A binder aimed at this site faces a mixed chemical problem: across helices and a neighboring strand, greasy side chains lie among charged and polar groups that need new partners once they lose their water. The target was a bacterial antibiotic biosynthesis monooxygenase, and the binder was a nanobody (VHH).

Target sequence: MIKVIMERTIKGRNVSEIVRLLRMLRVKAMQQPGYISGETLHAIDDPNSYLVISTWENLKDWEAWFNNPERQKLQAELDKYLEVPTNMRIFTY

Starting nanobody: QLQLVESGGGLVQAGGSMRLSCAASRNSRIYGMGWHRQAPGKQRELVAKIGIVTIDYADSVKGRFTISRDNTKNTVYLQMNSLKVEDTAVYYCAARGGRGLFDYWGQGTQVTVSS

This is the structural model for those sequences.
């Protein structure tokens, strides 16, 4: 079981579009083998800072999702609204 | 800023071996690395890639080349055995960013296999 931590900092004020894209990413991830759970958080001190914490059964299932063309397309759309590229780290127990 | 530096290329006789290295700048945002090659007059082709847990090879090098990683040095290696003249090319190291695409490329290193 692993945790995938993704940090995203948005630019500007396109909150509704960003929320839509993050939701679409969540919905597609939930359909993948090995998906367990996910949560999206905002930083108290920076409302443009989003933290996504997802839990997966194993690295192989996460890597299959990471390489999924639908994920890559949605991530490319989201990238248009990001101040910096998504920062992702993977943790294990 | 991610930078990739290849080393280890050169001239080798057919049937010989060579090891390429690719060092990435200290950056925890690398989610996969690979080697591509381009022979004169040909398109760049994937040779080998190493993901988080998966390793893939082009059919033309399977059984002869081995990709490996040293995470403590952010370095990927390509061990090339039983080299053929057809393996002559510029070999490029590449890395995947958060999008999952090979967005980062090295300058390339020449490998020449003589008969």
């Amino acid at each position: 079981m692993i945790k995938v931590i993704m940090e995203r900092t948005i630019k500007g004020r396109n909150v509704s579009e960003i929320v839509r894209l993050l939701r679409m990413l969540r919905v597609k991830a939930m359909q993948q083998p090995g998906y367990i759970s996910g949560e999206t958080l905002h930083a108290i001190d920076d409302p443009n800072s989003y933290l996504v914490i997802s839990t997966w059964e194993n690295l192989k299932d996460w890597e299959a999702w990471f390489n999924n063309p639908e994920r890559q397309k949605l991530q490319a759309e989201l990238d248009k609204y990001l101040e910096v590229p998504t920062n992702m780290r993977i943790f294990t127990y | 800023q991610l930078q990739l530096v290849e080393s280890g290329g050169g001239l080798v006789q057919a049937g010989g071996s060579m090891r390429l290295s690719c060092a990435a700048s200290r950056n925890s945002r690398i989610y996969g690395m690979g080697w591509h090659r381009q022979a004169p007059g040909k398109q760049r082709e994937l040779v080998a890639k190493i993901g988080i847990v998966t390793i893939d090879y082009a059919d033309s090098v399977k059984g002869r080349f081995t990709i490996s990683r040293d995470n403590t040095k952010n370095t990927v290696y390509l061990q090339m055995n039983s080299l053929k003249v057809e393996d002559t090319a510029v070999y490029y190291c590449a890395a995947r960013g958060g999008r999952g695409l090979f967005d980062y490329w090295g300058q390339g290193t020449q490998v020449t296999v003589s008969s």

All structures and binding outcomes here were computed, and none was backed by experiment. Residues were numbered sequentially along each chain, not by an antibody scheme. The starting nanobody, which could not be placed reliably on the target, served as the first running best, and only a mutant that outranked the running best replaced it.

The predicted outcome of Y31T, in CDR1, was a loss of target engagement. The substitution traded an aromatic ring for a short, branched alcohol, but neither design had a dependable pose from which to read a cause.

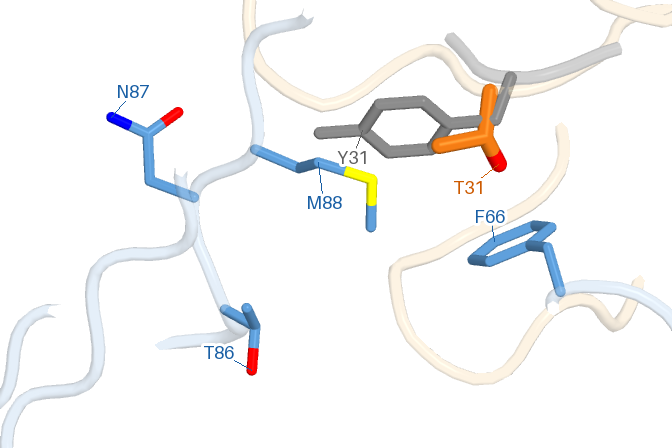
Y31T near target F66 and M88, with the old side chain gray, the new one orange and target residues blue. The close-ups each come from a single predicted structure, whose polar contacts are dashed; the discussion ignores those that don't recur across predictions.

Mutant R99L, in CDR3, had a predicted affinity similar to that of the running best. Exchanging a positive charge for a hydrocarbon left the placement uncertain, and the substitution was not kept.

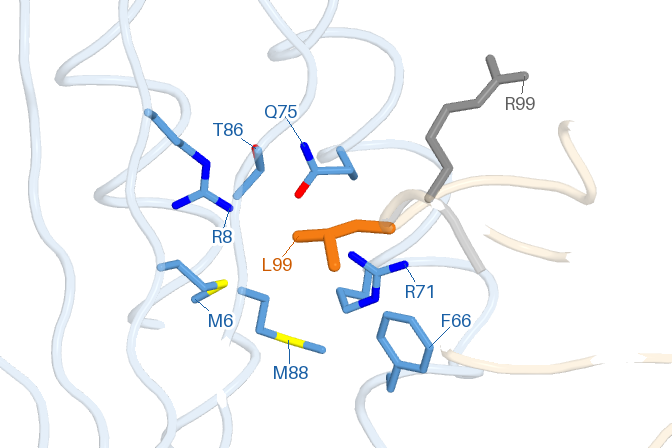
R99L with target F66, R71, Q75 and M88.

When S28K/I52P/R96G was modeled, the complex was destabilized. It added a charge to CDR1, constrained the CDR2 backbone and removed a charge from CDR3. Without a trustworthy pose, no contact could explain the loss.

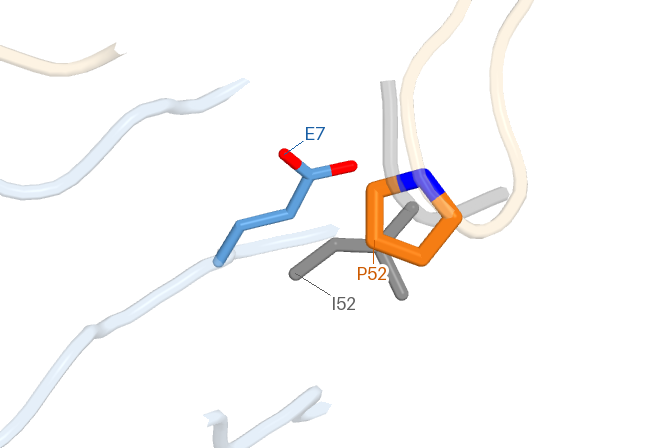
I52P near target E7, with the old binder laid onto the new pose.

For Y31T/G97A/L101P, the computed outcome was poorer engagement. Y31T had already been unfavorable alone, but the share of the two CDR3 substitutions was unknown, and the pose stayed unresolved.

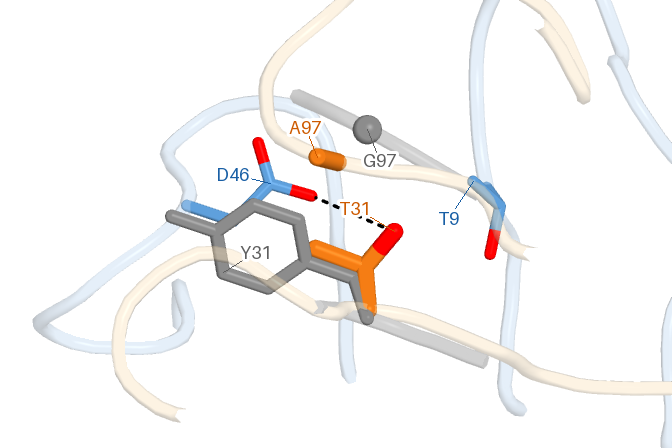
Y31T and G97A near target T9 and D46, with the old binder laid onto the new pose.

Mutant T54R had lower predicted affinity than the running best. A long cation replaced a small hydroxyl side chain in CDR2, again with no reliable contacts to interpret.

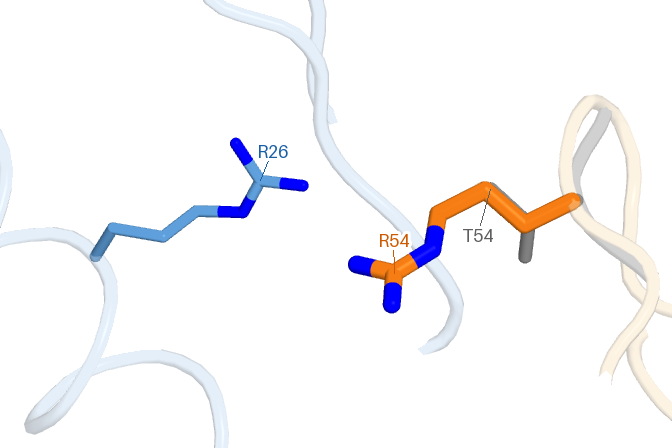
T54R near target R26, with the old binder laid onto the new pose.

Modeling I52R gave a less stable complex. This CDR2 position may have preferred a hydrophobic residue to a charge, although no credible pose supported that inference.

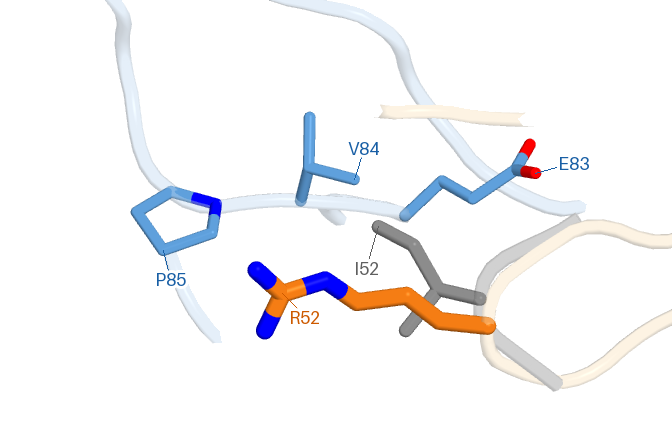
I52R near target E83, V84 and P85, with the old binder laid onto the new pose.

The predicted outcome of R99H was essentially no change in engagement. The mutant could be placed, with H99 lying against target Q75 and making a backbone hydrogen bond to target R71. A defined pose did not bring a higher rank, so the starting design remained the running best.

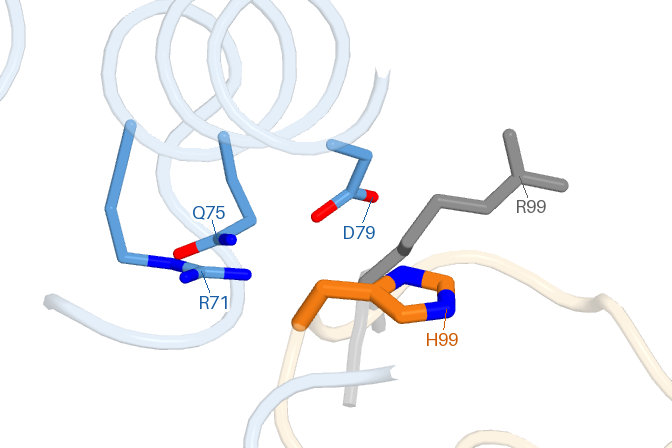
R99H with target R71, Q75 and D79.

Mutant R96Q had far higher predicted affinity and became the running best. Where the arginine design had lacked a settled position, the CDR3 glutamine hydrogen-bonded to target N67. Amides can both donate and accept hydrogen bonds, so the shorter, neutral side chain plausibly suited that asparagine while sparing the interface a bulky charge.

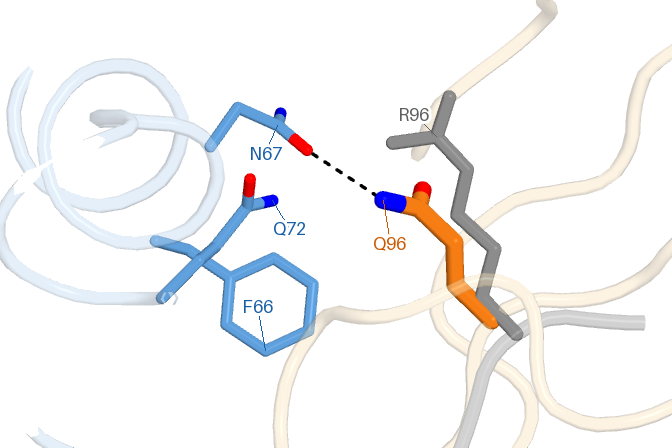
R96Q with target F66, N67 and Q72.

When I52F was modeled on this background, the complex was stabilized, and the substitution was carried forward. Isoleucine had rested on target L59 and W62, with a backbone hydrogen bond to target E63. Phenylalanine kept these and also reached target I90. Covering the hydrophobic surface from helix to strand apparently outweighed losing the hydrogen bond from binder R29 to target N87 and the salt bridge from binder R99 to target D79.

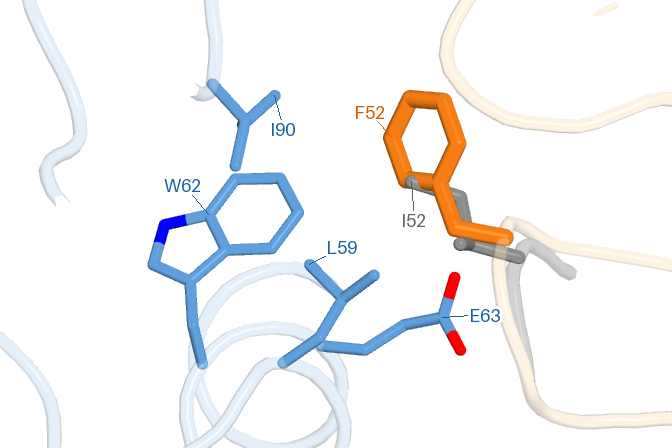
I52F with target L59, W62, E63 and I90.

The computed outcome of Y31W was a loss of engagement. In the running best, tyrosine packed against target F66, M88 and I90 and hydrogen-bonded to the M88 backbone. Tryptophan kept the packing and added target R89, but gave up that bond. Binder F52 also lost target W62 and I90, while binder R29 regained target N87 but approached the like charge of R89. The larger ring probably cost both a polar anchor and the fit of its neighbors.

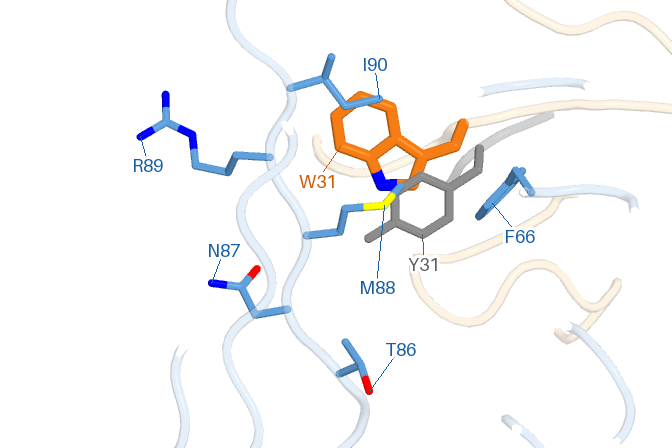
Y31W with target F66, M88, R89 and I90.

Mutant G51K/Q96E/G97Y had far lower predicted affinity and could no longer be placed reliably. Binder G51 and G97 had only grazed target E63 and F66, respectively, while Q96 had leaned on F66 and bonded to N67. Large side chains may have lacked room at the glycines, and glutamate lacks the amide's donor, but these effects could not be separated.

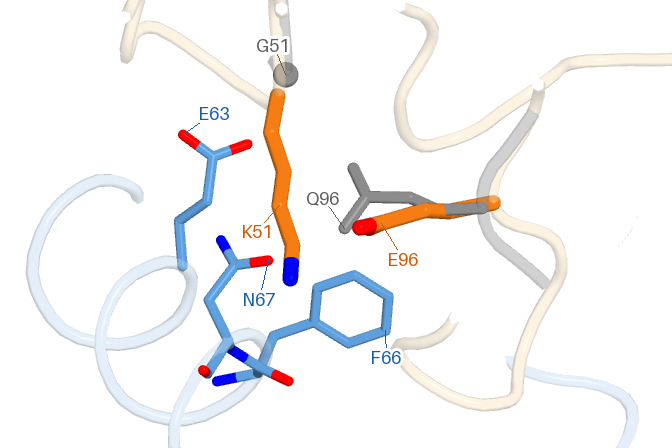
G51K and Q96E near target E63, F66 and N67, with the mutant laid onto the earlier design's pose.

When G98L was modeled, the complex was destabilized. This CDR3 position kept its backbone hydrogen bond to target R71 and gained packing against target Q75, T86 and M88. However, binder Y31 lost target I90 and binder L101 lost target Q72. Despite further new contacts from binder R29 and F52, the leucine seemed to unseat the loops, a reminder that more contact need not mean a better fit.

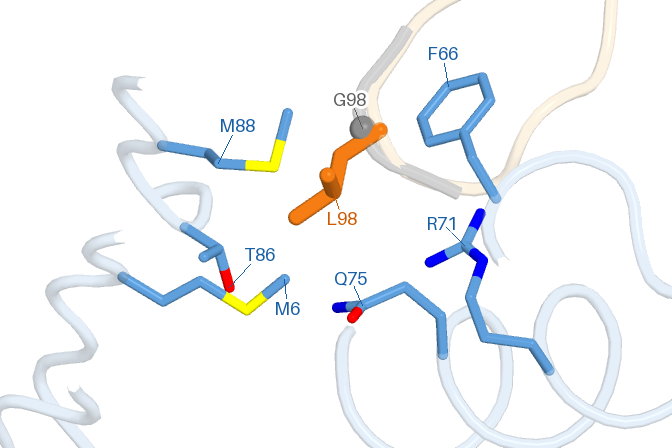
G98L with target R71, Q75, T86 and M88.

For G100S, also in CDR3, the predicted outcome was weaker engagement. Glycine had made a backbone hydrogen bond to target Q72, whereas serine lay against target Q72, Q75 and A76 and made its backbone bond to D79. Binder G98 lost its bond to target R71, and Y31 again lost target I90. Even a small side chain appeared to shift the loop along the helix.

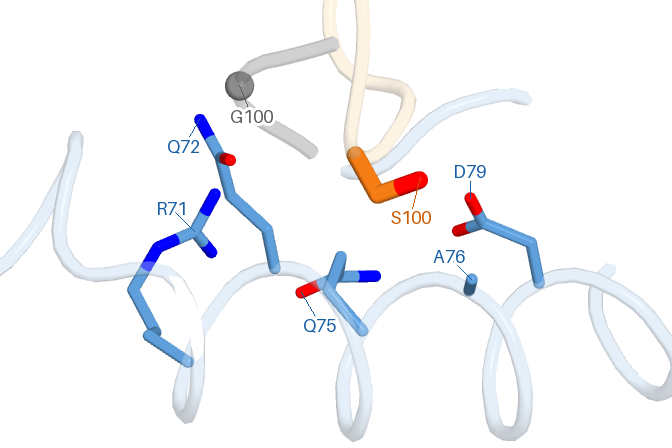
G100S near target Q72, Q75, A76 and D79, with the old binder laid onto the new pose.

Mutant Y31H/G100T/L101I fell far below the running best in predicted affinity. Histidine left target M88 and I90 for W62 and E63, retaining F66. Threonine exchanged the backbone bond with target Q72 for a bond to the F66 backbone, and isoleucine only brushed Q72, where leucine had packed. Binder Q96 also lost its bond to target N67. A restored salt bridge from binder R99 to target D79 evidently did not compensate, and no single substitution could be blamed.

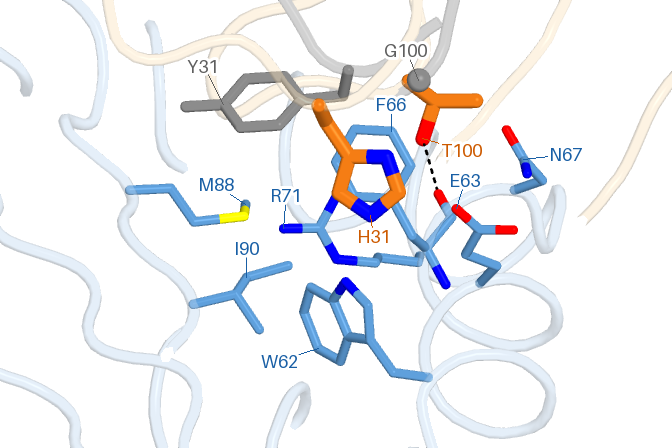
Y31H and G100T with target W62, E63, F66 and N67.

When G98S/R99Q/L101T was modeled, the complex was stabilized, and this mutant became the running best. S98 kept the backbone bond to target R71, packed against T86 and M88, and added a hydrogen bond to the T86 backbone. Q99 retained arginine's contacts with target Q75 and A76 while gaining a hydrogen bond to D79 and a backbone bond to R71. T101 largely let go of target Q72. The new neutral hydrogen bonds offered a likely explanation, although none of these substitutions was tested alone.

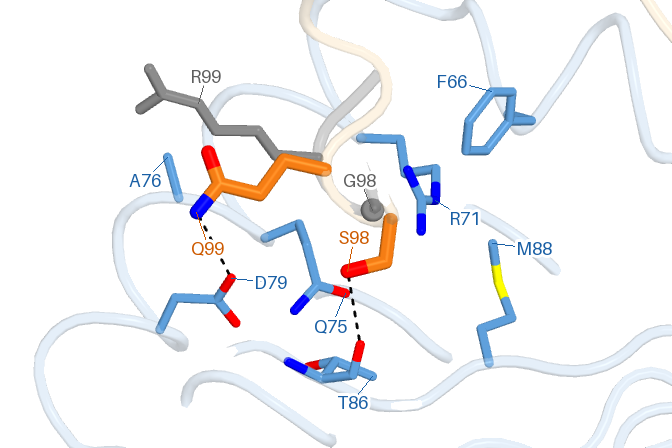
G98S and R99Q with target R71, Q75, D79 and T86.

The computed outcome of G51S was a large loss of engagement. Glycine had scarcely met target E63, whereas serine pressed against it. Binder F52 gained contact with target E63 and F66, but Y31 lost target I90 and S98 lost target M88. Consistent with the earlier mutant containing G51K, this suggested that CDR2 had little room for a side chain here.

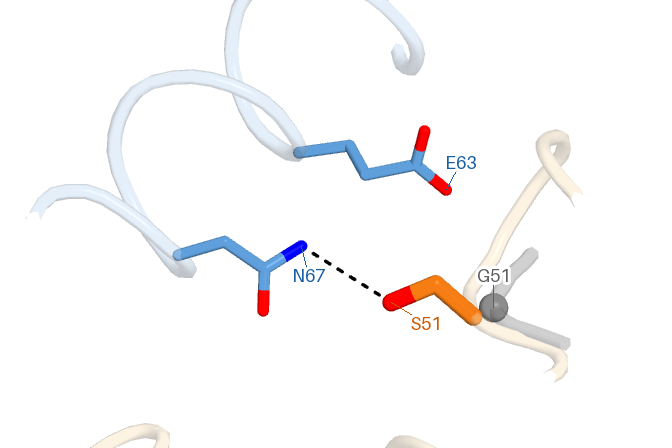
G51S with target E63 and N67.

Mutant Y31E/F52L/S98D had far lower predicted affinity than the running best. E31 lost tyrosine's packing and hydrogen bond, only skimming target F66. L52 kept the backbone bond to target E63 but none of the hydrophobic contacts. D98 gained a hydrogen bond to target T86 but sat near the negative target D79, and binder Q99 lost its bond to target R71. Lost aromatic packing and charge repulsion probably both contributed, in unknown proportions.

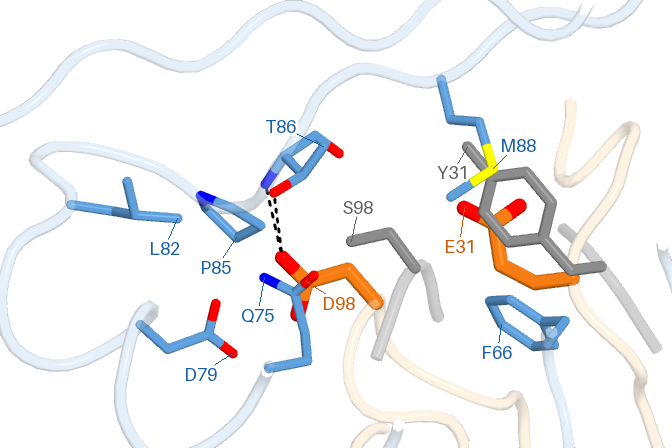
Y31E and S98D with target F66, D79, T86 and M88.

The best design overall carried I52F/R96Q/G98S/R99Q/L101T. It ranked far above the start and had a confidently predicted interface.

Final nanobody: QLQLVESGGGLVQAGGSMRLSCAASRNSRIYGMGWHRQAPGKQRELVAKIGFVTIDYADSVKGRFTISRDNTKNTVYLQMNSLKVEDTAVYYCAAQGSQGTFDYWGQGTQVTVSS

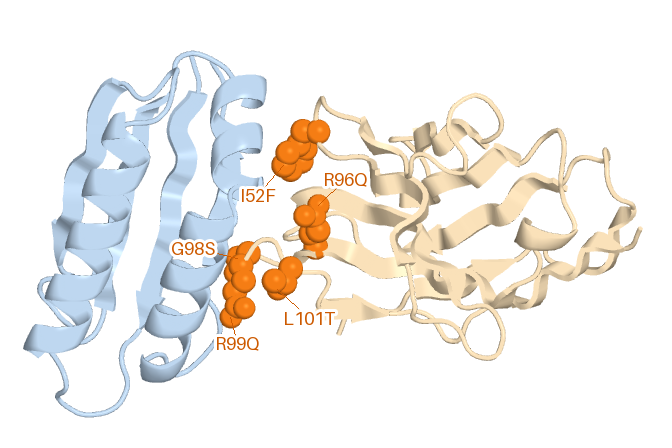
The final complex, with the target pale blue, the binder pale orange and side chains that differ from the start as orange spheres.

Taken together, the predictions favored aromatic residues over the target's hydrophobic patch: tyrosine at binder position 31, covering F66, M88 and I90 and bonding to the strand backbone, and phenylalanine at 52, spanning L59, W62 and I90. Binder V53 and T54 supported these through hydrogen bonds to target E63, as did K49 through target N67. In CDR3, they favored neutral polar side chains, most clearly glutamine at 96 facing target N67. Serine at 98 facing target T86 and glutamine at 99 facing target D79 were favored as a set with threonine at 101.

The predictions also favored keeping glycine at binder positions 51 and 100. They argued against replacing Y31, placing a bulky hydrophobe at 98 or leaving arginine at 96, and, less certainly, against acids at 96 and 98. Added packing was generally a poor trade when it drew Y31 or F52 away from target I90.